A protein surface that mixes exposed aromatic and aliphatic side chains with polar amides asks two things of a binder: cover the greasy parts, and replace the hydrogen bonds that the polar parts make with water. Here that surface is a largely helical site on a bacteriocin immunity protein from Enterococcus, and the binder is a nanobody. Every gain, loss and tie below is a computational estimate, and the structures too are computed rather than measured.

Target: MDKESKQLVHALYNSLGSNHEENYVELKEVLMKVYKKLDKPINDDLVMSRLVNYIYFKNLTQKLKFTEEQNQIITKMNEIAKTAGVNNAYKGYLGSVSQFD

Starting nanobody: EVQLVESGGRLVRTGGSLRLSCAASGRPHFRAIDGWFRQAPGKEREVVAAINLGFDQRWHADFVKGRFTISRDNAKNTVYLQMNSLKPEDTAVYYCAAPDSFSGSFPGDMYWGQGTQVTVSS

Co-folded model of the target and the binder:
């Protein structure tokens, strides 16, 4: 079984389905990149913190809107992200896909 | 408890400039994103600009692009909105806000300031 962080990323990816709107396509690309990073022995907290910050930014600017099911998945992702602490939360770039390369 | 306090709103003429400040306090943990919002009478609140607190990552709504600039002074824990080339349409109460990164659910609550009035006369 994949670790919880990967399971959550996979679940959010699948929930987006075949939505072709540019911001949702971008989110799917981000999720694929994060999924690959989570295969490595890395600090999941940091990667998840950056992912959740990206999602919050896209939601704040109304470029992404989510279903209740998706909100629940993101809530669980944020539980992992919180363990990265405040200083790691400052390391993400707003809206940048390349931070996930 | 996080507290956000806006200041700097006042009456200015069309074409004028103004800088708003948002001082933050009470923050043991902090989401990396702060935003400026505005609400004109009878209208929905709308996002104006956002900044990653890691600096140099900024976003501005299309209707203010090239005129407004969001910035941050990390030493003062203060976020700014520089507003240039002001128009009567920019008249609104301006709010700073940040997501509550430690609430239990996404998208969760927002921490909001009390607002500061900007009035642009013709």
């Amino acid at each position: 079984m994949d670790k919880e962080s990967k399971q959550l990323v996979h679940a959010l990816y699948n929930s987006l389905g075949s939505n072709h709107e540019e911001n949702y396509v971008e989110l799917k690309e981000v999720l694929m990149k994060v999924y690959k990073k989570l295969d490595k022995p890395i600090n999941d907290d940091l990667v998840m913190s950056r992912l959740v910050n990206y999602i919050y930014f896209k939601n704040l600017t109304q470029k992404l809107k989510f279903t209740e099911e998706q909100n629940q998945i993101i809530t669980k992702m944020n539980e992992i992200a919180k363990t990265a602490g405040v200083n790691n939360a400052y390391k993400g770039y707003l809206g940048s896909v390349s931070q996930f390369d | 408890e996080v507290q956000l306090v806006e200041s700097g709103g006042r009456l200015v003429r069309t074409g004028g400039s103004l800088r708003l400040s948002c001082a933050a306090s009470g923050r043991p943990h902090f989401r990396a994103i702060d935003g400026w919002f505005r609400q004109a009478p009878g209208k929905e609140r709308e996002v104006v600009a956002a900044i990653n607190l890691g600096f140099d990552q900024r976003w501005h709504a299309d209707f203010v692009k090239g005129r407004f600039t969001i910035s941050r002074d990390n030493a003062k824990n203060t976020v700014y909105l520089q507003m240039n080339s002001l128009k009567p349409e920019d008249t609104a109460v301006y709010y700073c806000a940040a997501p509550d990164s430690f609430s239990g659910s996404f998208p969760g609550d927002m921490y909001w300031g009390q607002g500061t009035q900007v009035t642009v006369s013709s």

Numbering runs sequentially along each chain, without an antibody scheme, and residues belong to the nanobody unless marked as the target's. Each design modifies the best so far, called the working design.

We begin with L to M at position 53 and P to G at position 107. L53 has no stable contact, while P107, in CDR3, grazes target Y56, N59 and N71. This design is predicted to bind worse than the start. It has no reliable pose, but glycine may loosen a loop that proline keeps stiff.

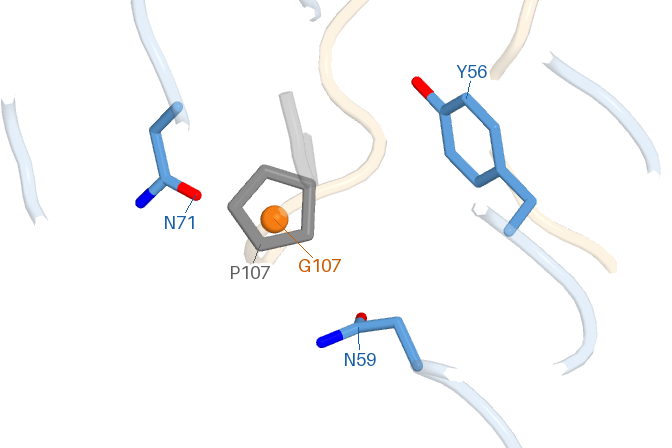
P to G at position 107, overlaid on the earlier pose, with the old residue gray, the new one orange, and target Y56, N59 and N71 blue. Each close-up shows one of several predicted models, with close polar atoms joined by dashes; the text follows the consensus of the predictions, so the two can differ.

Next come W to F at position 59 and F to L at position 106. W59 rests on target F57 and T61, while F106 nestles among target I55, Y56, N59, F66, N71, I74 and T75. The calculation strongly disfavors the pair. No dependable pose emerges, though smaller side chains plausibly leave both patches underfilled.

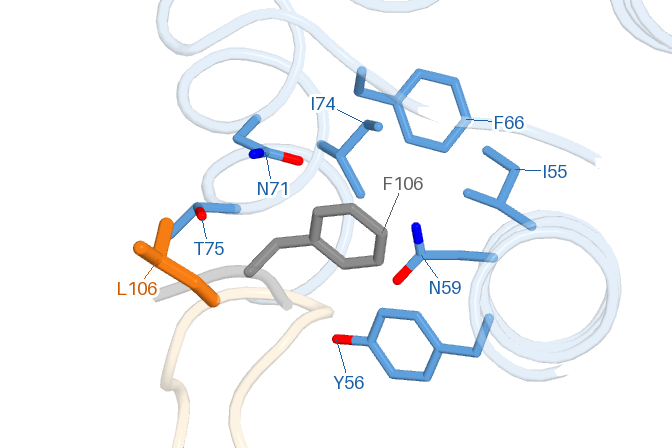
F to L at position 106, amid target residues including Y56, F66 and I74.

Again from the start, a design combines F to Y at position 30, D to V at 34, P to N at 99 and S to D at 101. F30 and D34 lack stable contacts, P99 lies against target Y56, and S101 has a backbone hydrogen bond to target N78. It comes out ahead in the prediction and becomes the working design. In a shifted pose, Y30 brushes target V86, N99 stays on target Y56, and V34 and D101 have no steady partner. W59 gains target L94, while R31 leaves target Y56. No single substitution can take the credit.

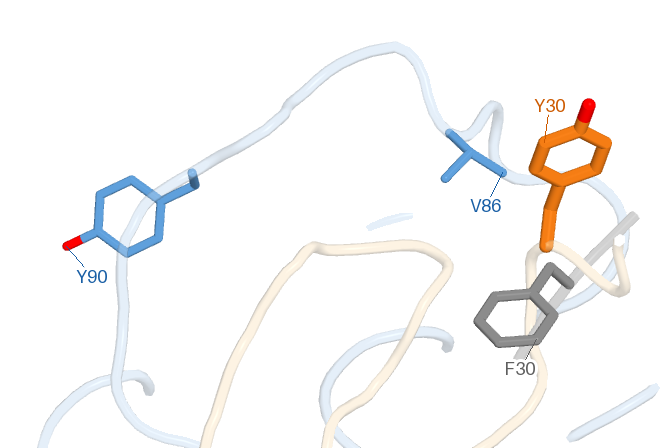
F to Y at position 30, near target V86 and Y90.

On this new background come R to I at position 31 and G to K at position 108. R31, in CDR1, hydrogen bonds to target N78, while G108 touches nothing consistently. Predicted binding is much worse. The pose is unresolved, but isoleucine's side chain cannot supply that hydrogen bond, which may contribute.

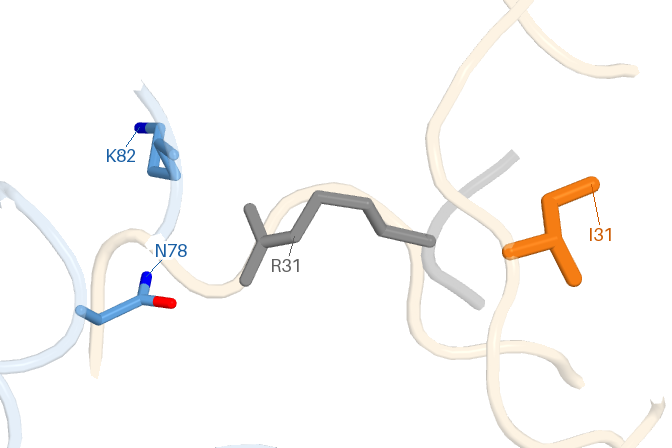
R to I at position 31, near target N78 and K82.

Another design pairs R to S at position 31 with A to I at position 50, changing residues that contact target N78 and F57, respectively. The combination is expected to hurt. Without a trustworthy pose, we can only guess that serine is too short or isoleucine too bulky.

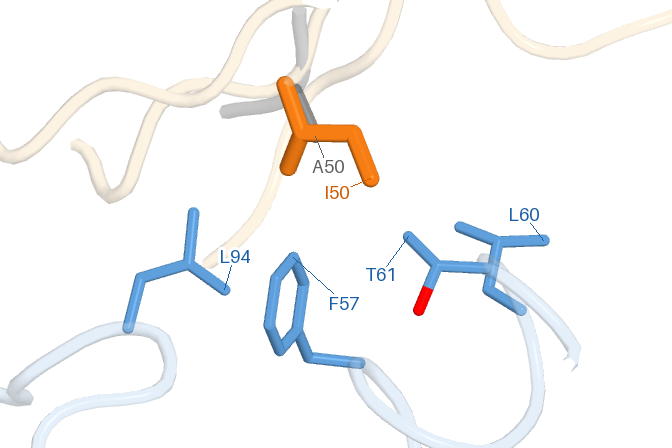
A to I at position 50, with target F57, L60, T61 and L94.

Now consider R to V at position 58 and N to M at position 99. R58 shares a backbone-to-backbone hydrogen bond with target L94, and N99 sits on target Y56. The prediction is about level, so neither substitution is kept. As the pose shifts, M99 retains target Y56 and V58 only skims target F57. V47 loses target T61 and W59 loses target L94, apparently at little net cost.

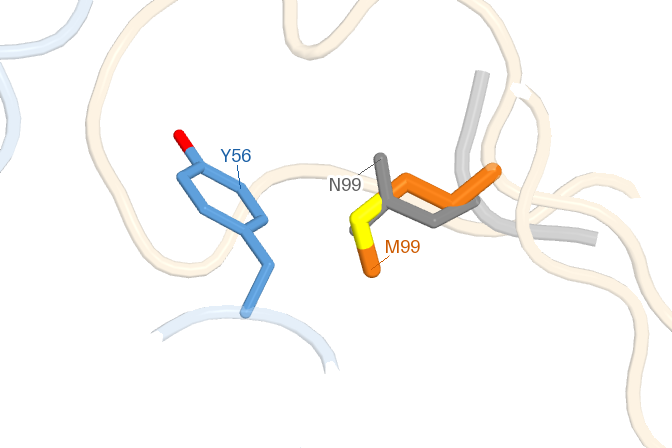
N to M at position 99, beside target Y56.

R to T at position 58 and F to S at position 106 alter the partner of target L94 and the ring lodged among target Y56, F66 and their neighbors. This design falls behind in the prediction. The nanobody shifts, T58 just grazes target Y93 and L94, S106 keeps only target N71, and R31 loses its bond to target N78. Removing the ring's hydrophobic surface is a likely cost.

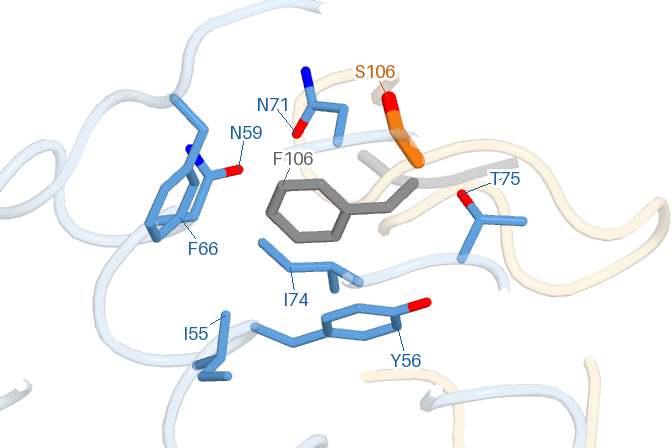
F to S at position 106, with target residues including Y56, F66 and N71.

The next design makes I to V at position 51, D to R at 56, R to S at 58 and S to R at 103. I51 grazes target L94, R58 bonds to that residue's backbone, S103 grazes target K82, and D56 has no regular partner. Predicted binding is essentially unchanged, and the working design stays. Neither new arginine finds a stable contact, though N52 and Q57 gain hydrogen bonds to target N53. V51 and S58 preserve the old contacts, so the backbone bond seems not to need arginine.

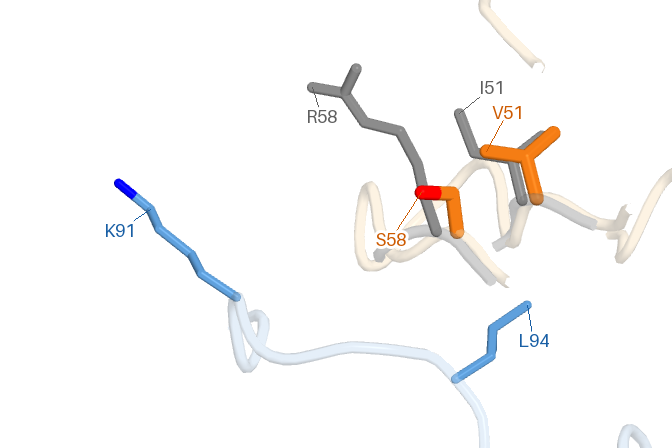
R to S at position 58 and I to V at position 51, near target K91 and L94.

In CDR3, S to T at position 105 joins P to Y at position 107. S105 lightly touches target Y56 and T75, and P107 skims target Y56, N59 and N71. The calculation disfavors them. T105 now brushes only target T75, and Y107 only target N59. N52 gains a bond to target N53, but N99 loses target Y56 and F106 its backbone bond to target T75, suggesting a less well seated loop.

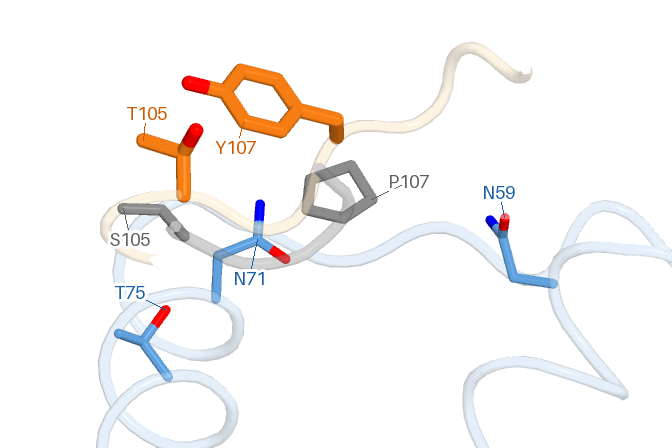
P to Y at position 107 and S to T at position 105, with target N59, N71 and T75.

Two rings change with F to S at position 55 and F to W at position 102. F55 leans on target N53, and F102 has a backbone hydrogen bond to target K82. The calculation calls it roughly a tie, and neither is adopted. W102 keeps its bond, while S55 skirts the target loop around G92. In the shifted pose, new contacts with target N53 and F57 may offset lost packing on target T61 and L94.

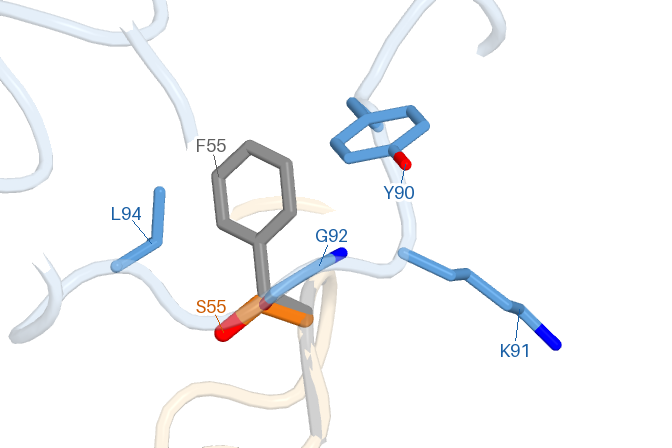
F to S at position 55, with the old binder overlaid on the new pose near target Y90, K91, G92 and L94.

Then come R to F at position 58, N to W at 99, F to Y at 106 and M to I at 110. The old residues contact the target at L94, Y56, the pocket around F66, and L60, respectively. This design lands far behind in the prediction. It yields no convincing pose, so crowding by the larger rings at 99 and 106 is only a possibility.

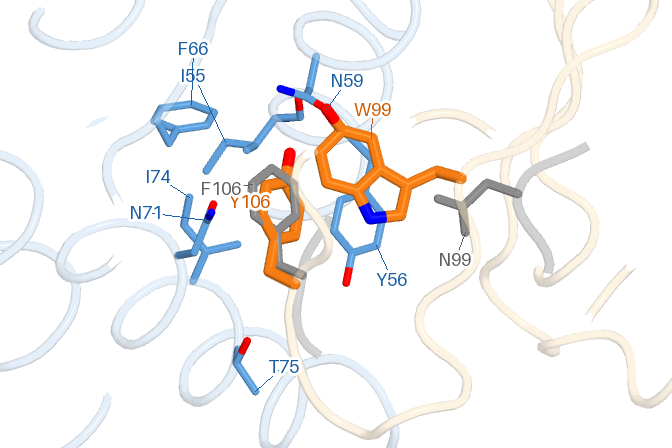
F to Y at position 106 and N to W at position 99, with target residues including Y56, N59 and F66.

Another set is A to R at position 50, W to M at 59, S to Y at 103 and S to M at 105. A50 and W59 both press on target F57, with W59 also reaching target L94, while the serines make glancing contacts. The set is expected to hurt badly. Its placement is uncertain, but adding a charge and removing a ring could spoil the nonpolar cover over target F57.

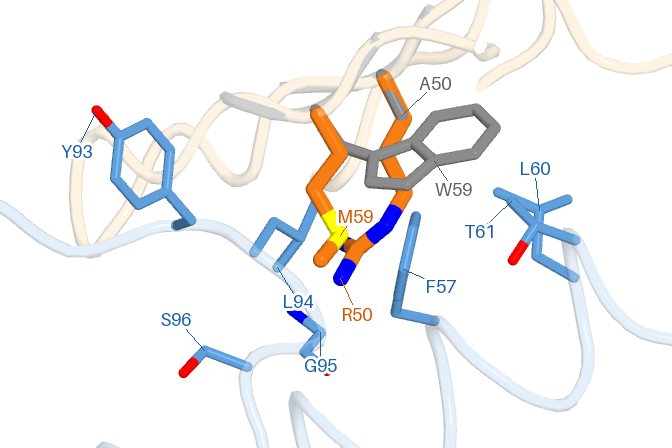
W to M at position 59 and A to R at position 50, overlaid on the earlier pose near target F57, T61 and L94.

Returning to the partners of target L94, Y56, the F66 pocket and L60, a design makes R to D at position 58, N to M at 99, F to L at 106 and M to Q at 110. It is predicted to bind worse. D58 grazes target G92 and L94, M99 moves onto target N59 and L60, and Q110 holds target L60. L106 scarcely reaches target N71, so the vacated pocket is a plausible cause.

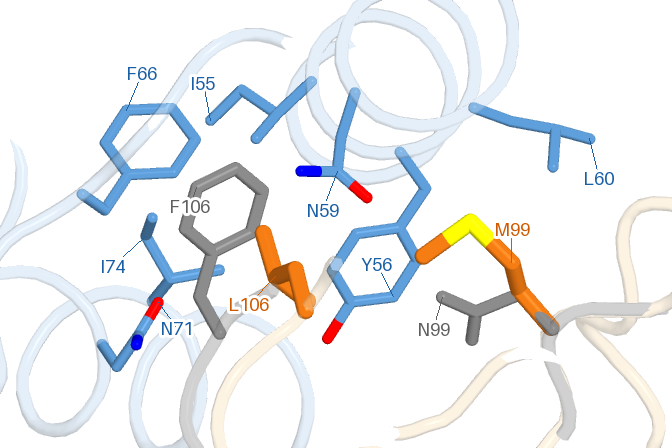
F to L at position 106 and N to M at position 99, with the old binder overlaid on the new pose near target Y56, L60, F66 and N71.

R to K at position 31 and F to L at position 106 change the hydrogen bond donor to target N78 and the pocket's occupant. The pair is disfavored by the calculation. K31 bonds instead to the backbone of target A81 and A84 and lies against target V86, while L106 contacts only target N71. New contacts from N52 to target N53 and P107 to target N59 apparently cannot compensate.

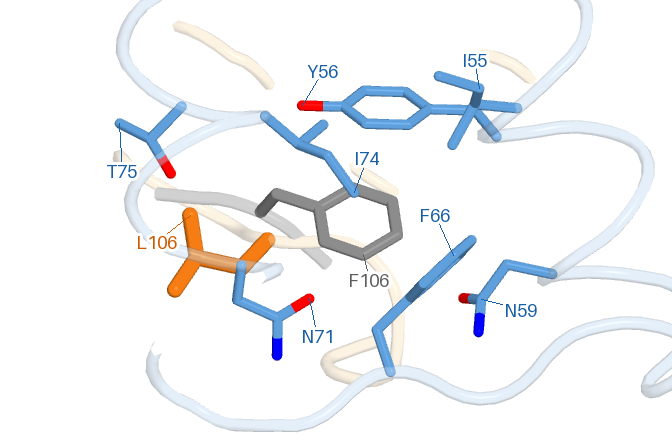
F to L at position 106, with target residues including I55, F66 and N71.

Next, R to Y at position 31 accompanies Q to I at position 57. R31 bonds to target N78, and Q57 rests against target L94. The design is predicted to bind far worse. There is no reliable pose to explain why, though a rigid phenol may poorly replace arginine's flexible, charged reach.

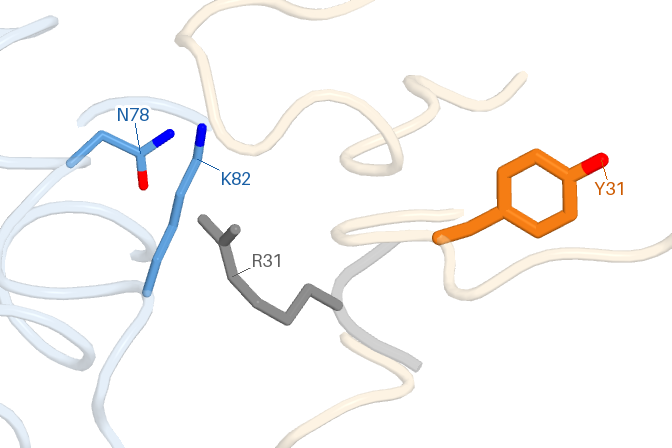
R to Y at position 31, overlaid on the earlier pose near target N78 and K82.

Now take R to T at position 58 and M to I at position 110. R58 has its backbone bond with target L94, and M110 covers target L60. The calculation favors the pair, and both enter the working design. The same contacts persist, so they do not explain the gain.

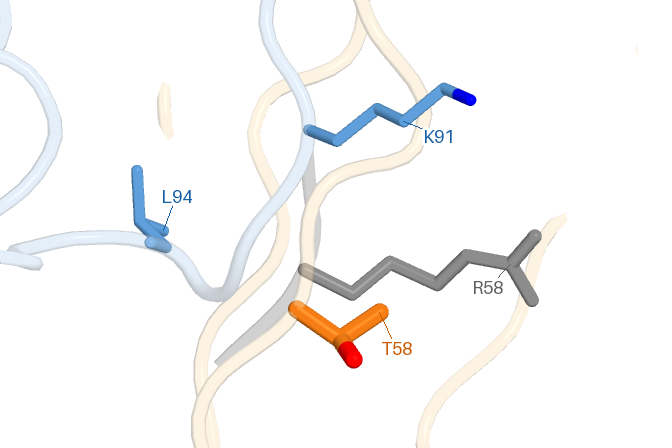
R to T at position 58, near target K91 and L94.

To this are added A to R at position 32 and G to K at position 108, neither old residue having a stable target contact. They are expected to help, and both are kept. Neither new residue steadily touches the target, but R31 gains packing and hydrogen bonds with target S49. Meanwhile Q57 stops packing against target Y90, and T58 and F102 lose backbone bonds to target L94 and N78, respectively. The benefit may be indirect, through a repositioned R31.

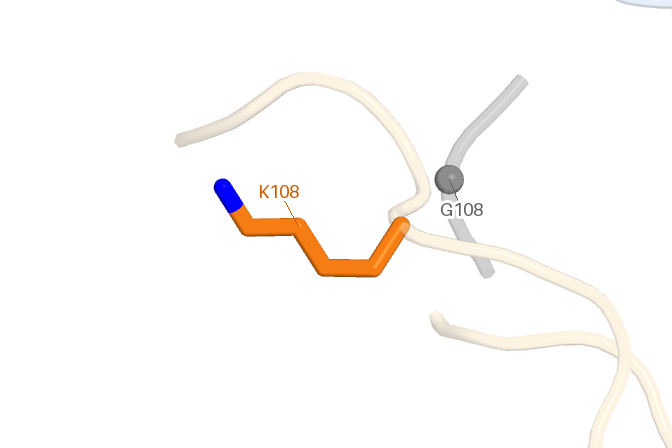
G to K at position 108, with the old binder overlaid on the new pose and no target residue near enough to draw.

That design is the best overall. It is predicted to bind far better than the start, with moderate confidence in its modelled interface.

Final nanobody: EVQLVESGGRLVRTGGSLRLSCAASGRPHYRRIVGWFRQAPGKEREVVAAINLGFDQTWHADFVKGRFTISRDNAKNTVYLQMNSLKPEDTAVYYCAANDDFSGSFPKDIYWGQGTQVTVSS

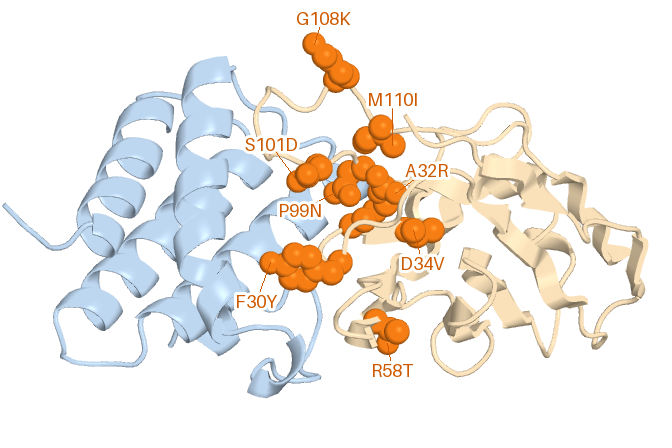
The final complex, with the target pale blue, the nanobody pale orange and side chains that differ from the start as orange spheres.

So what does this target want? The predictions favor arginine at position 31, whose long side chain suits a polar cluster of target S49, N53 and N78, and phenylalanine at 106, against target F66 and N71. Every design replacing either falls behind, even with lysine at 31 or tyrosine at 106, although other substitutions always come along.

They also favor nonpolar cover for target Y56, F57, L60 and T61, supplied by I33, F37, V47, a small A50, an aromatic W59 and I110. Around it, N52, Q57 and N99 offer amides for hydrogen bonding, and the rings of Y30 and F55 meet target V86. Position 58 tolerates several side chains, and the positive charges at 32 and 108 are favored as a pair without steady contacts of their own. Besides replacing R31 or F106, the combined substitutions suggest avoiding bulk at 50, a smaller residue at 59 and the loss of proline at 107.